The starting design is an antibody Fv that sits across a helix and the neighbouring strands of its target, acylphosphatase.

Target: MDKKKRVHLIINGMVQGVCFRMETQRTAKSEGVFGWVRNLSNGDVEALLEGDEDAVNAVIQWCHQGPSFSRVDEVIIEDQEYQGEFQDFKITY

Starting design: VH: EVQLVQSGAEVKKPGESLKISCKGSGYSFDYHWIAWVRQMPGKGLEWMGMILPLVNIIRYSPSFQGQVTISADKSITTAYLQWSSLKASDTAMYYCARVMQFRGYAFLYWGQGTLVTVSS VL: DIVMTQTPLSSPVTLGQPASISCRSSQSLDHRNGETRLSWLQQRPGQPPRLLIYKVSNRLSGVPDRFSGSGAGTDFTLKISRVEAEDVGVYYCMQKKGQTYTFGGGTKVEIK

This is the structural model for those sequences.
Amino acid sequence: MDKKKRVHLIINGMVQGVCFRMETQRTAKSEGVFGWVRNLSNGDVEALLEGDEDAVNAVIQWCHQGPSFSRVDEVIIEDQEYQGEFQDFKITY
Amino acid sequence: EVQLVQSGAEVKKPGESLKISCKGSGYSFDYHWIAWVRQMPGKGLEWMGMILPLVNIIRYSPSFQGQVTISADKSITTAYLQWSSLKASDTAMYYCARVMQFRGYAFLYWGQGTLVTVSS
Amino acid sequence: DIVMTQTPLSSPVTLGQPASISCRSSQSLDHRNGETRLSWLQQRPGQPPRLLIYKVSNRLSGVPDRFSGSGAGTDFTLKISRVEAEDVGVYYCMQKKGQTYTFGGGTKVEIK
Repeated sequence: MDKKKRVHLIINGMVQGVCFRMETQRTAKSEGVFGWVRNLSNGDVEALLEGDEDAVNAVIQWCHQGPSFSRVDEVIIEDQEYQGEFQDFKITY
Repeated sequence: EVQLVQSGAEVKKPGESLKISCKGSGYSFDYHWIAWVRQMPGKGLEWMGMILPLVNIIRYSPSFQGQVTISADKSITTAYLQWSSLKASDTAMYYCARVMQFRGYAFLYWGQGTLVTVSS
Repeated sequence: DIVMTQTPLSSPVTLGQPASISCRSSQSLDHRNGETRLSWLQQRPGQPPRLLIYKVSNRLSGVPDRFSGSGAGTDFTLKISRVEAEDVGVYYCMQKKGQTYTFGGGTKVEIK
């Protein structure tokens, strides 16, 4: 039985202008994770991930590395109650 | 009650391997970084690195990268600090600490320390 | 990497008098989220370190109000308004900017 998980992430570092959102979407889709990712005006990236626990954890792990030209300094993880809210993974604004 | 309980003191010879432990209890172990801090005799504190058990992400101080291995076992809520070949200069007190990301990444909870003595 | 310089190295203080400990960073500790990640630790003789203050000026619950922190940018101060016998020990500043931490060298507070 797949345990369900929902997390909110704030990703800090040199994370904008480096294809972070596109690579997060690609990684999420390949893992079957739903939700969204966006840039924040302060230079951070924000994401909401929802899906099977192991799949969500794989995307969280990837977010600590990021794309080749990024530098991820912090990933702030907030666990949330699973809602089953999403059926895709989108870049939002 | 949050507790970090470290393994007991060790007396070793140069070249021997060692793995010391830090068992966390009273909190959601997986979701919190555990840091390791060295204090050489009569000296100050040095950050060695930290691990986030949830996703097995490890950050090392540049001074300690390649010198030690940090790991964790989520099933027994335990973090480890490990040497493959001890040197006399590894003689020190070693602390684990729990990082509080929502309190400015401060080290709120500390283990009691593990004294490691490496001598010929 | 960010170097943290503490002064003085030793602070002998008459009981009941104030103590002031300075910590200077080699780079600004300003963070773009408005949060400065500068902490103060106390290590009493023979004990593990203990957190006193986080985010420059936030006193941890259970820490006496005679301890206060202040500062910004590169310059930070820990003050003890009236030193008591239990305040003897070594005090460290600690910073996190980016992925790594560094400590100041420590300041020994002792009763003269």

All structures and outcomes here come from computation, and none was measured at the bench. Binder residues carry H: or L: for the heavy or light chain and are numbered sequentially along each; target residues have no prefix.

H:Val55 and H:Ile57 rest on the helix around Gln61. Along the strands, H:Tyr31 hydrogen-bonds to Lys5 and Asp79, while H:Gln101 and H:Phe102 lie against Ile76. Glu74 meets H:Tyr105 and forms salt bridges with L:Arg37 and L:Lys96. Each variant is compared with the working design, the best so far.

Variant 1 combines H:Val55Tyr, H:Tyr105Trp and L:Arg37Lys, and ranks far lower than the start. It cannot be placed reliably, so its contacts are unknown. The valine fitted against Asn57, Ile60 and Gln61, where a tyrosine may be too large, although the other mutations could share the blame.

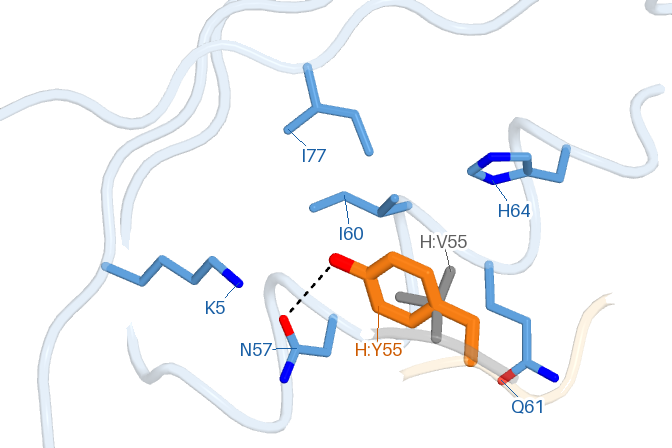
H:Val55Tyr beside Asn57, Ile60 and Gln61, with the old side chain gray, the new one orange and target residues blue. Each close-up shows one of several predicted models, with close polar atoms joined by dashes; the text follows the consensus of the predictions, so the two can differ.

Variant 2, with H:Tyr105Ser and L:Asp30Leu, comes out far ahead in the prediction and becomes the working design. Serine hydrogen-bonds to Glu74, where tyrosine only packed, and H:Gln101 gains hydrogen bonds to Glu74 and the backbone of Val75 and Ile77. The smaller residue may let the loop settle against the strand, outweighing the light chain's lost bonds to Asn12 and Gly13. Neither residue at L:30 makes steady contact, though an indirect contribution is possible.

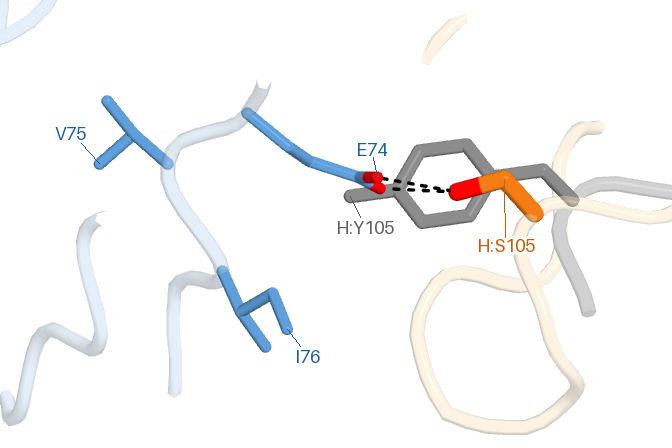
H:Tyr105Ser beside Glu74, Val75 and Ile76.

Variant 3 carries H:Arg59Tyr, L:Lys96His and L:Lys97Tyr, and scores far below the working design. L:Lys96 paired with Glu74 and bonded to the Asp73 backbone; the shorter, mostly neutral histidine does neither. This is the likeliest cause, since the other mutated positions only graze the target before and after.

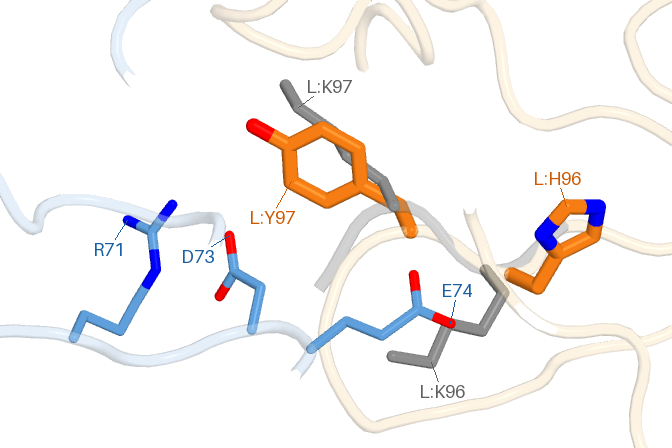
L:Lys96His and L:Lys97Tyr near Arg71, Asp73 and Glu74.

In variant 4, H:Arg59Tyr with L:Arg37Lys is predicted to be helpful, and both are kept. Lysine preserves the salt bridge to Glu74 but drops the arginine's hydrogen bond to Asn12, while position H:59 still only brushes His64. These contacts do not explain the gain.

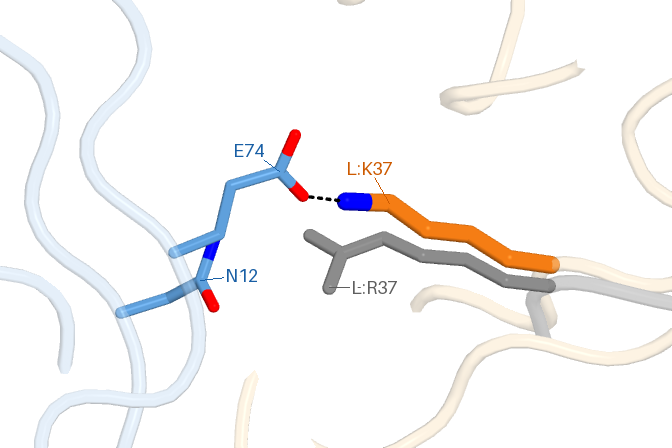
L:Arg37Lys with Asn12 and Glu74.

Variant 5 pairs H:Val55Ser with L:Asn33Leu and ranks much lower. No dependable pose emerges. Serine offers the helix less nonpolar surface than valine, and leucine cannot reproduce the hydrogen bond from L:Asn33 to Asp44, so either could be responsible.

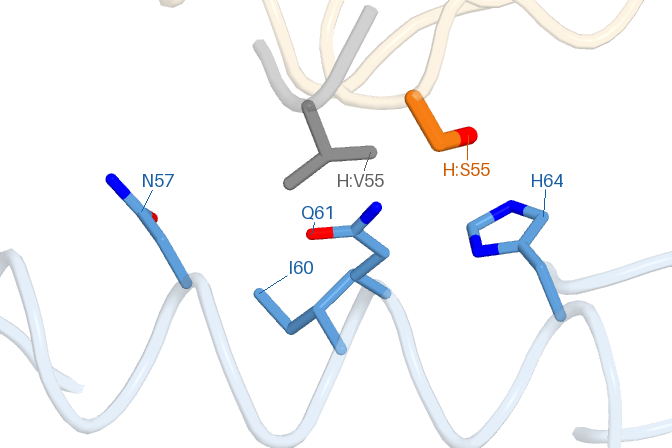
H:Val55Ser near Asn57, Ile60, Gln61 and His64.

L:His31Asp and L:Lys96Arg put variant 6 far behind in the prediction. Arginine retains the lysine's bonds to Asp73 and Glu74, whereas aspartate loses the histidine's packing on Asn12 and hydrogen bond to Asp73. Suspicion falls mainly on the aspartate, which this acidic patch may repel.

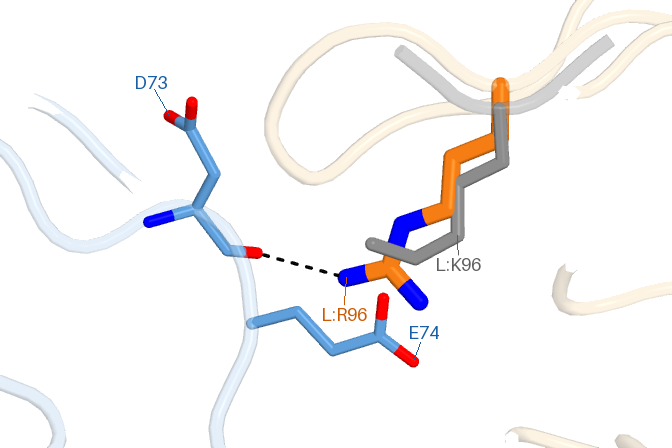
L:Lys96Arg beside Asp73 and Glu74.

Variant 7 introduces H:Tyr31Glu, H:Phe102Thr and L:Lys37Tyr, a set predicted to be very harmful. Glutamate forms a salt bridge with Lys5, but gives up packing on Ile77 and brings a negative charge close to Asp79. Threonine loses the phenylalanine's contacts with Ile76 and Glu78, and L:Tyr37 cannot supply the salt bridge to Glu74. Each could contribute.

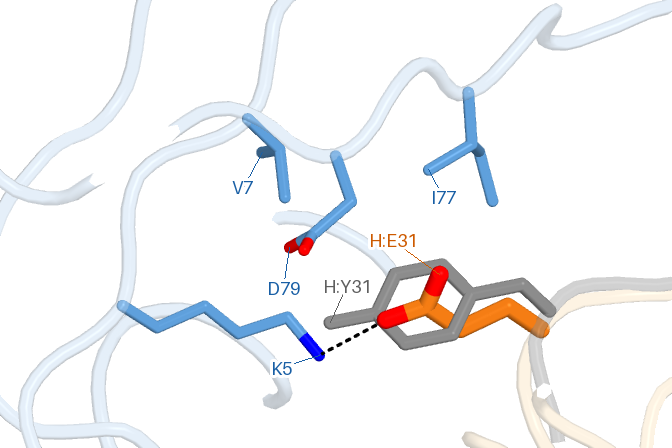
H:Tyr31Glu among Lys5, Val7, Ile77 and Asp79.

With H:Trp33Tyr and H:Gln101Val, variant 8 scores far below the working design. The tyrosine turns a glancing contact with His64 into a hydrogen bond. Valine still touches Ile76 but has no amide to bond with Glu74 or the strand backbone, which probably costs more than the tyrosine adds.

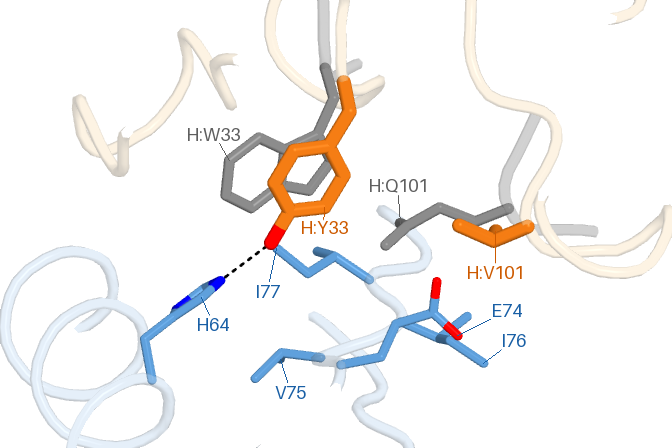
H:Gln101Val and H:Trp33Tyr with His64 and the strand from Glu74 to Ile77.

Variant 9, carrying H:Phe102His and L:Lys37Tyr, ranks far lower. Histidine holds on to Ile76 but not Glu78, and tyrosine exchanges the Glu74 salt bridge for a faint touch on Asn12. Together with variant 7, this suggests that charge at L:37 matters, though both variants also alter H:102.

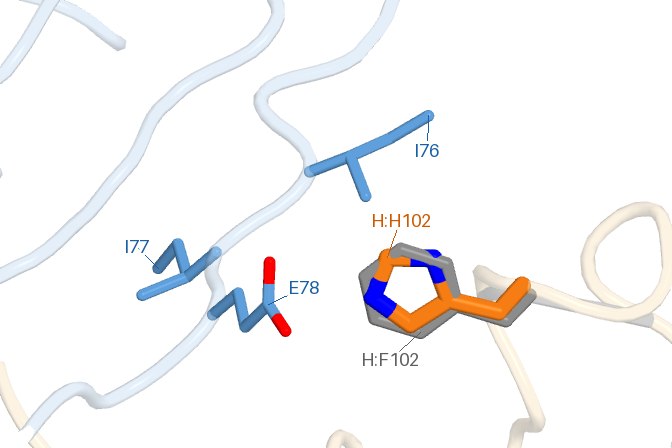
H:Phe102His beside Ile76, Ile77 and Glu78.

In variant 10, H:Gln101Tyr and L:Arg32Leu are together predicted to be strongly harmful. Leucine lies against Met14 as arginine did. Tyrosine covers Glu74 and Ile76 without the glutamine's hydrogen bonds, and H:Phe102 loses contact with Ile76, perhaps crowded out by the new ring.

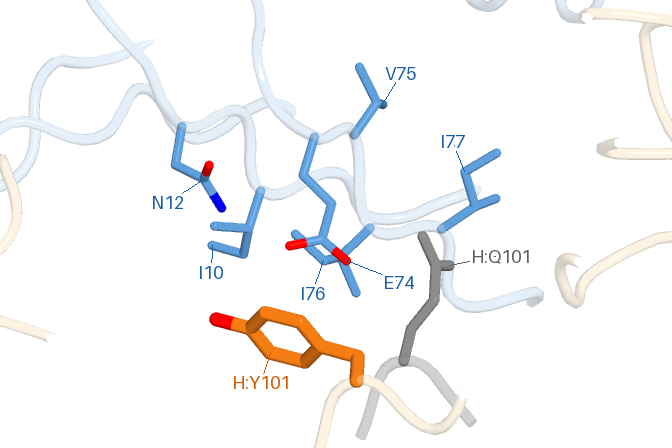
H:Gln101Tyr near Ile10, Asn12 and Glu74 through Ile77.

Variant 11 makes the mutations H:Val55Glu and L:Lys96Tyr and comes out far behind in the prediction. Its placement is too uncertain to read. Plausibly, glutamate puts a charge where valine met the nonpolar Ile60, while tyrosine removes a positive partner for Glu74.

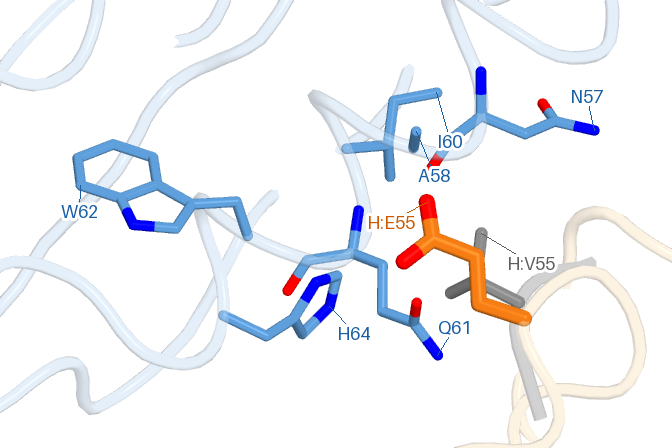
H:Val55Glu, laid onto the earlier design's pose, near Asn57, Ile60, Gln61 and His64.

Variant 12 joins H:Phe102His to L:Asn33Asp and ranks lower. Histidine now scarcely reaches Ile76. Aspartate stays against Asn42, but replaces a hydrogen bond to Asp44 with a close approach of like charges. Both the thinner packing and the repulsion are likely costs.

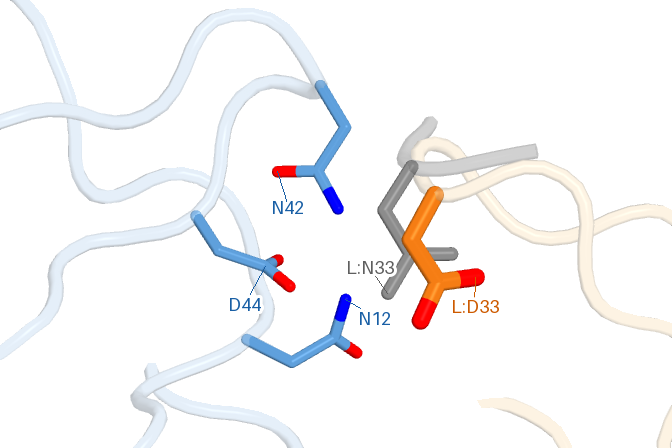
L:Asn33Asp with Asn12, Asn42 and Asp44.

H:Leu54Ile and H:Gln101Tyr leave variant 13 scoring far below the working design. Isoleucine keeps the leucine's contact with Asn57, so the tyrosine is the stronger suspect. The glutamine's hydrogen bonds again disappear and H:Phe102 leaves Ile76; H:Tyr31 also loses its bond to Asp79.

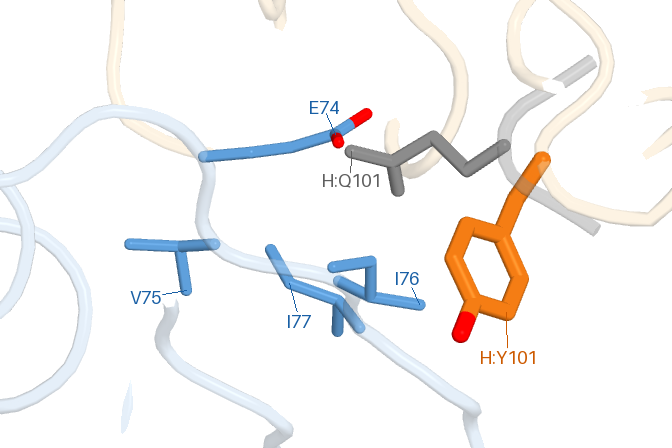
H:Gln101Tyr beside Glu74, Val75, Ile76 and Ile77.

Variant 14, with H:Tyr59His and H:Gln101Tyr, is predicted to be harmful. Position H:59 gives up only a marginal contact with His64, but the glutamine's bonds, the packing of H:Phe102 on Ile76 and the L:Lys96 salt bridge all go. Tyrosine at H:101 has now fallen behind with three different partners, suggesting that a ring cannot stand in for an amide that both donates and accepts hydrogen bonds.

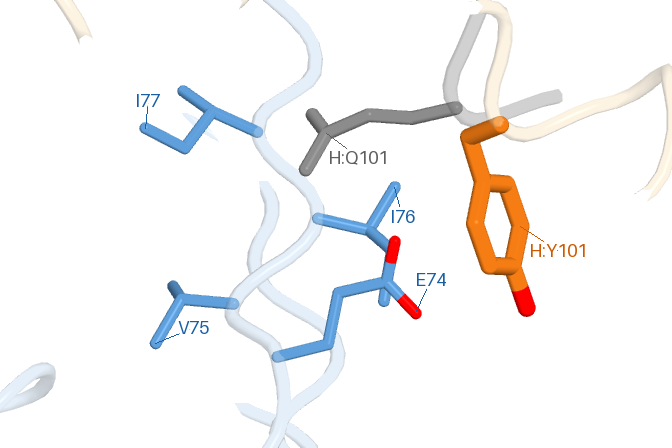
H:Gln101Tyr along the strand from Glu74 to Ile77.

Variant 15 combines H:Tyr31Trp, H:Leu52Arg and H:Ile57Thr, and ranks much lower. Tryptophan adds packing on Val7 but forfeits the hydrogen bonds to Lys5 and Asp79. Arginine bonds to His64 and the Val75 backbone where leucine made little contact, yet threonine lets go of Gln61, and H:Leu54 and H:Val55 leave Asn57. The new contacts apparently do not repay those lost.

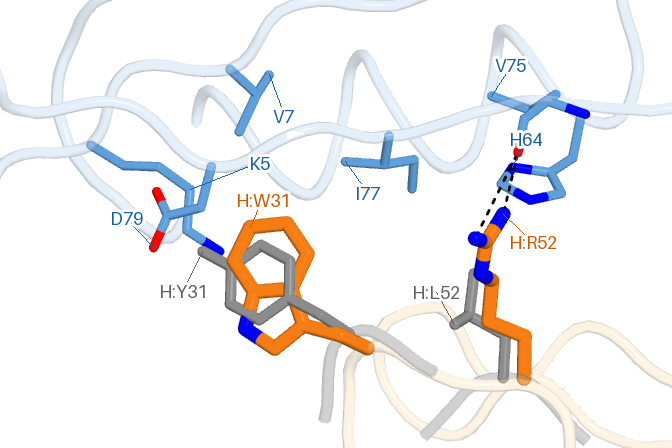
H:Tyr31Trp and H:Leu52Arg with Lys5, Val7, His64, Val75, Ile77 and Asp79.

Variant 16 carries H:Ile57Val, H:Met100Asp and L:Arg32Ile, and scores above the working design, which it replaces. Valine releases Gln61 but stays on His64, against which H:Trp33 now packs too. Isoleucine keeps the contact with Met14, a natural partner for a nonpolar side chain, and H:100 has no steady contact before or after. Better packing may explain the gain, but no single mutation can be credited.

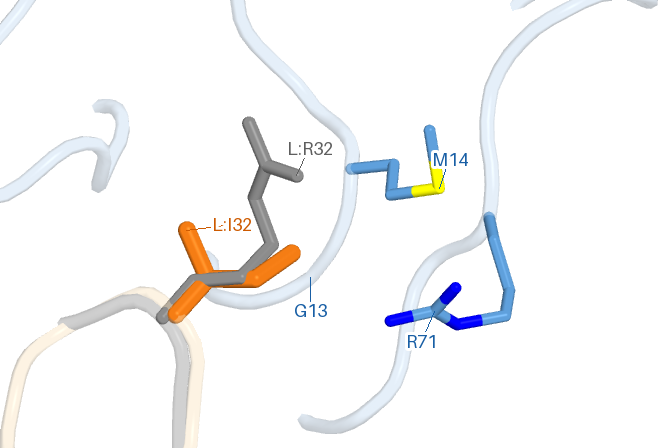
L:Arg32Ile near Gly13, Met14 and Arg71.

Variant 17, with H:Val55Ile and L:Gln99Gly, falls far behind in the prediction. Isoleucine reaches His64, but the backbone hydrogen bond to Gln61 is lost, and H:Trp33 and H:Val57 come off His64, as though crowded by the extra carbon. Glycine also removes the glutamine's bond to the Val72 backbone and its packing on Asp73, so the cause may be shared.

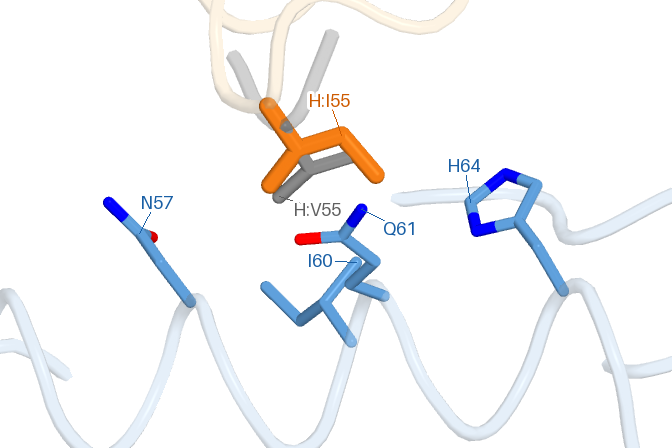
H:Val55Ile beside Asn57, Ile60, Gln61 and His64.

The best design overall is variant 16, which ranks far higher than the start and has a confidently predicted interface. It carries H:Ile57Val, H:Arg59Tyr, H:Met100Asp, H:Tyr105Ser, L:Asp30Leu, L:Arg32Ile and L:Arg37Lys.

Final design: VH: EVQLVQSGAEVKKPGESLKISCKGSGYSFDYHWIAWVRQMPGKGLEWMGMILPLVNVIYYSPSFQGQVTISADKSITTAYLQWSSLKASDTAMYYCARVDQFRGSAFLYWGQGTLVTVSS VL: DIVMTQTPLSSPVTLGQPASISCRSSQSLLHINGETKLSWLQQRPGQPPRLLIYKVSNRLSGVPDRFSGSGAGTDFTLKISRVEAEDVGVYYCMQKKGQTYTFGGGTKVEIK

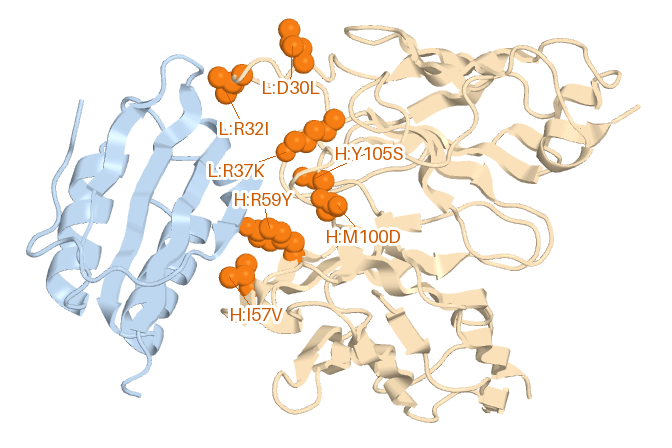
The final complex, with the target pale blue, the binder pale orange and side chains that differ from the start as orange spheres.

Against this target, the predictions favor a polar network around Glu74 and its strand: lysines at L:37 and L:96, a small hydrogen-bonding residue at H:105, and glutamines at H:101 and L:99 to engage the backbone. Around it they favor H:Phe102 on Ile76, H:Tyr31 between Lys5 and Asp79, and neutral hydrogen-bond donors at L:31 and L:33. Compact nonpolar residues suit the remaining surfaces, with valines at H:55 and H:57 on the helix and isoleucine at L:32 on Met14.

Because the mutations came in groups, these preferences are inferences. With that limit, the predictions argue against placing acidic residues beside Asp44, Asp73 or Asp79, removing positive charge near Glu74, changing the size or polarity of H:Val55, and trading the strand's hydrogen bonds for aromatic bulk.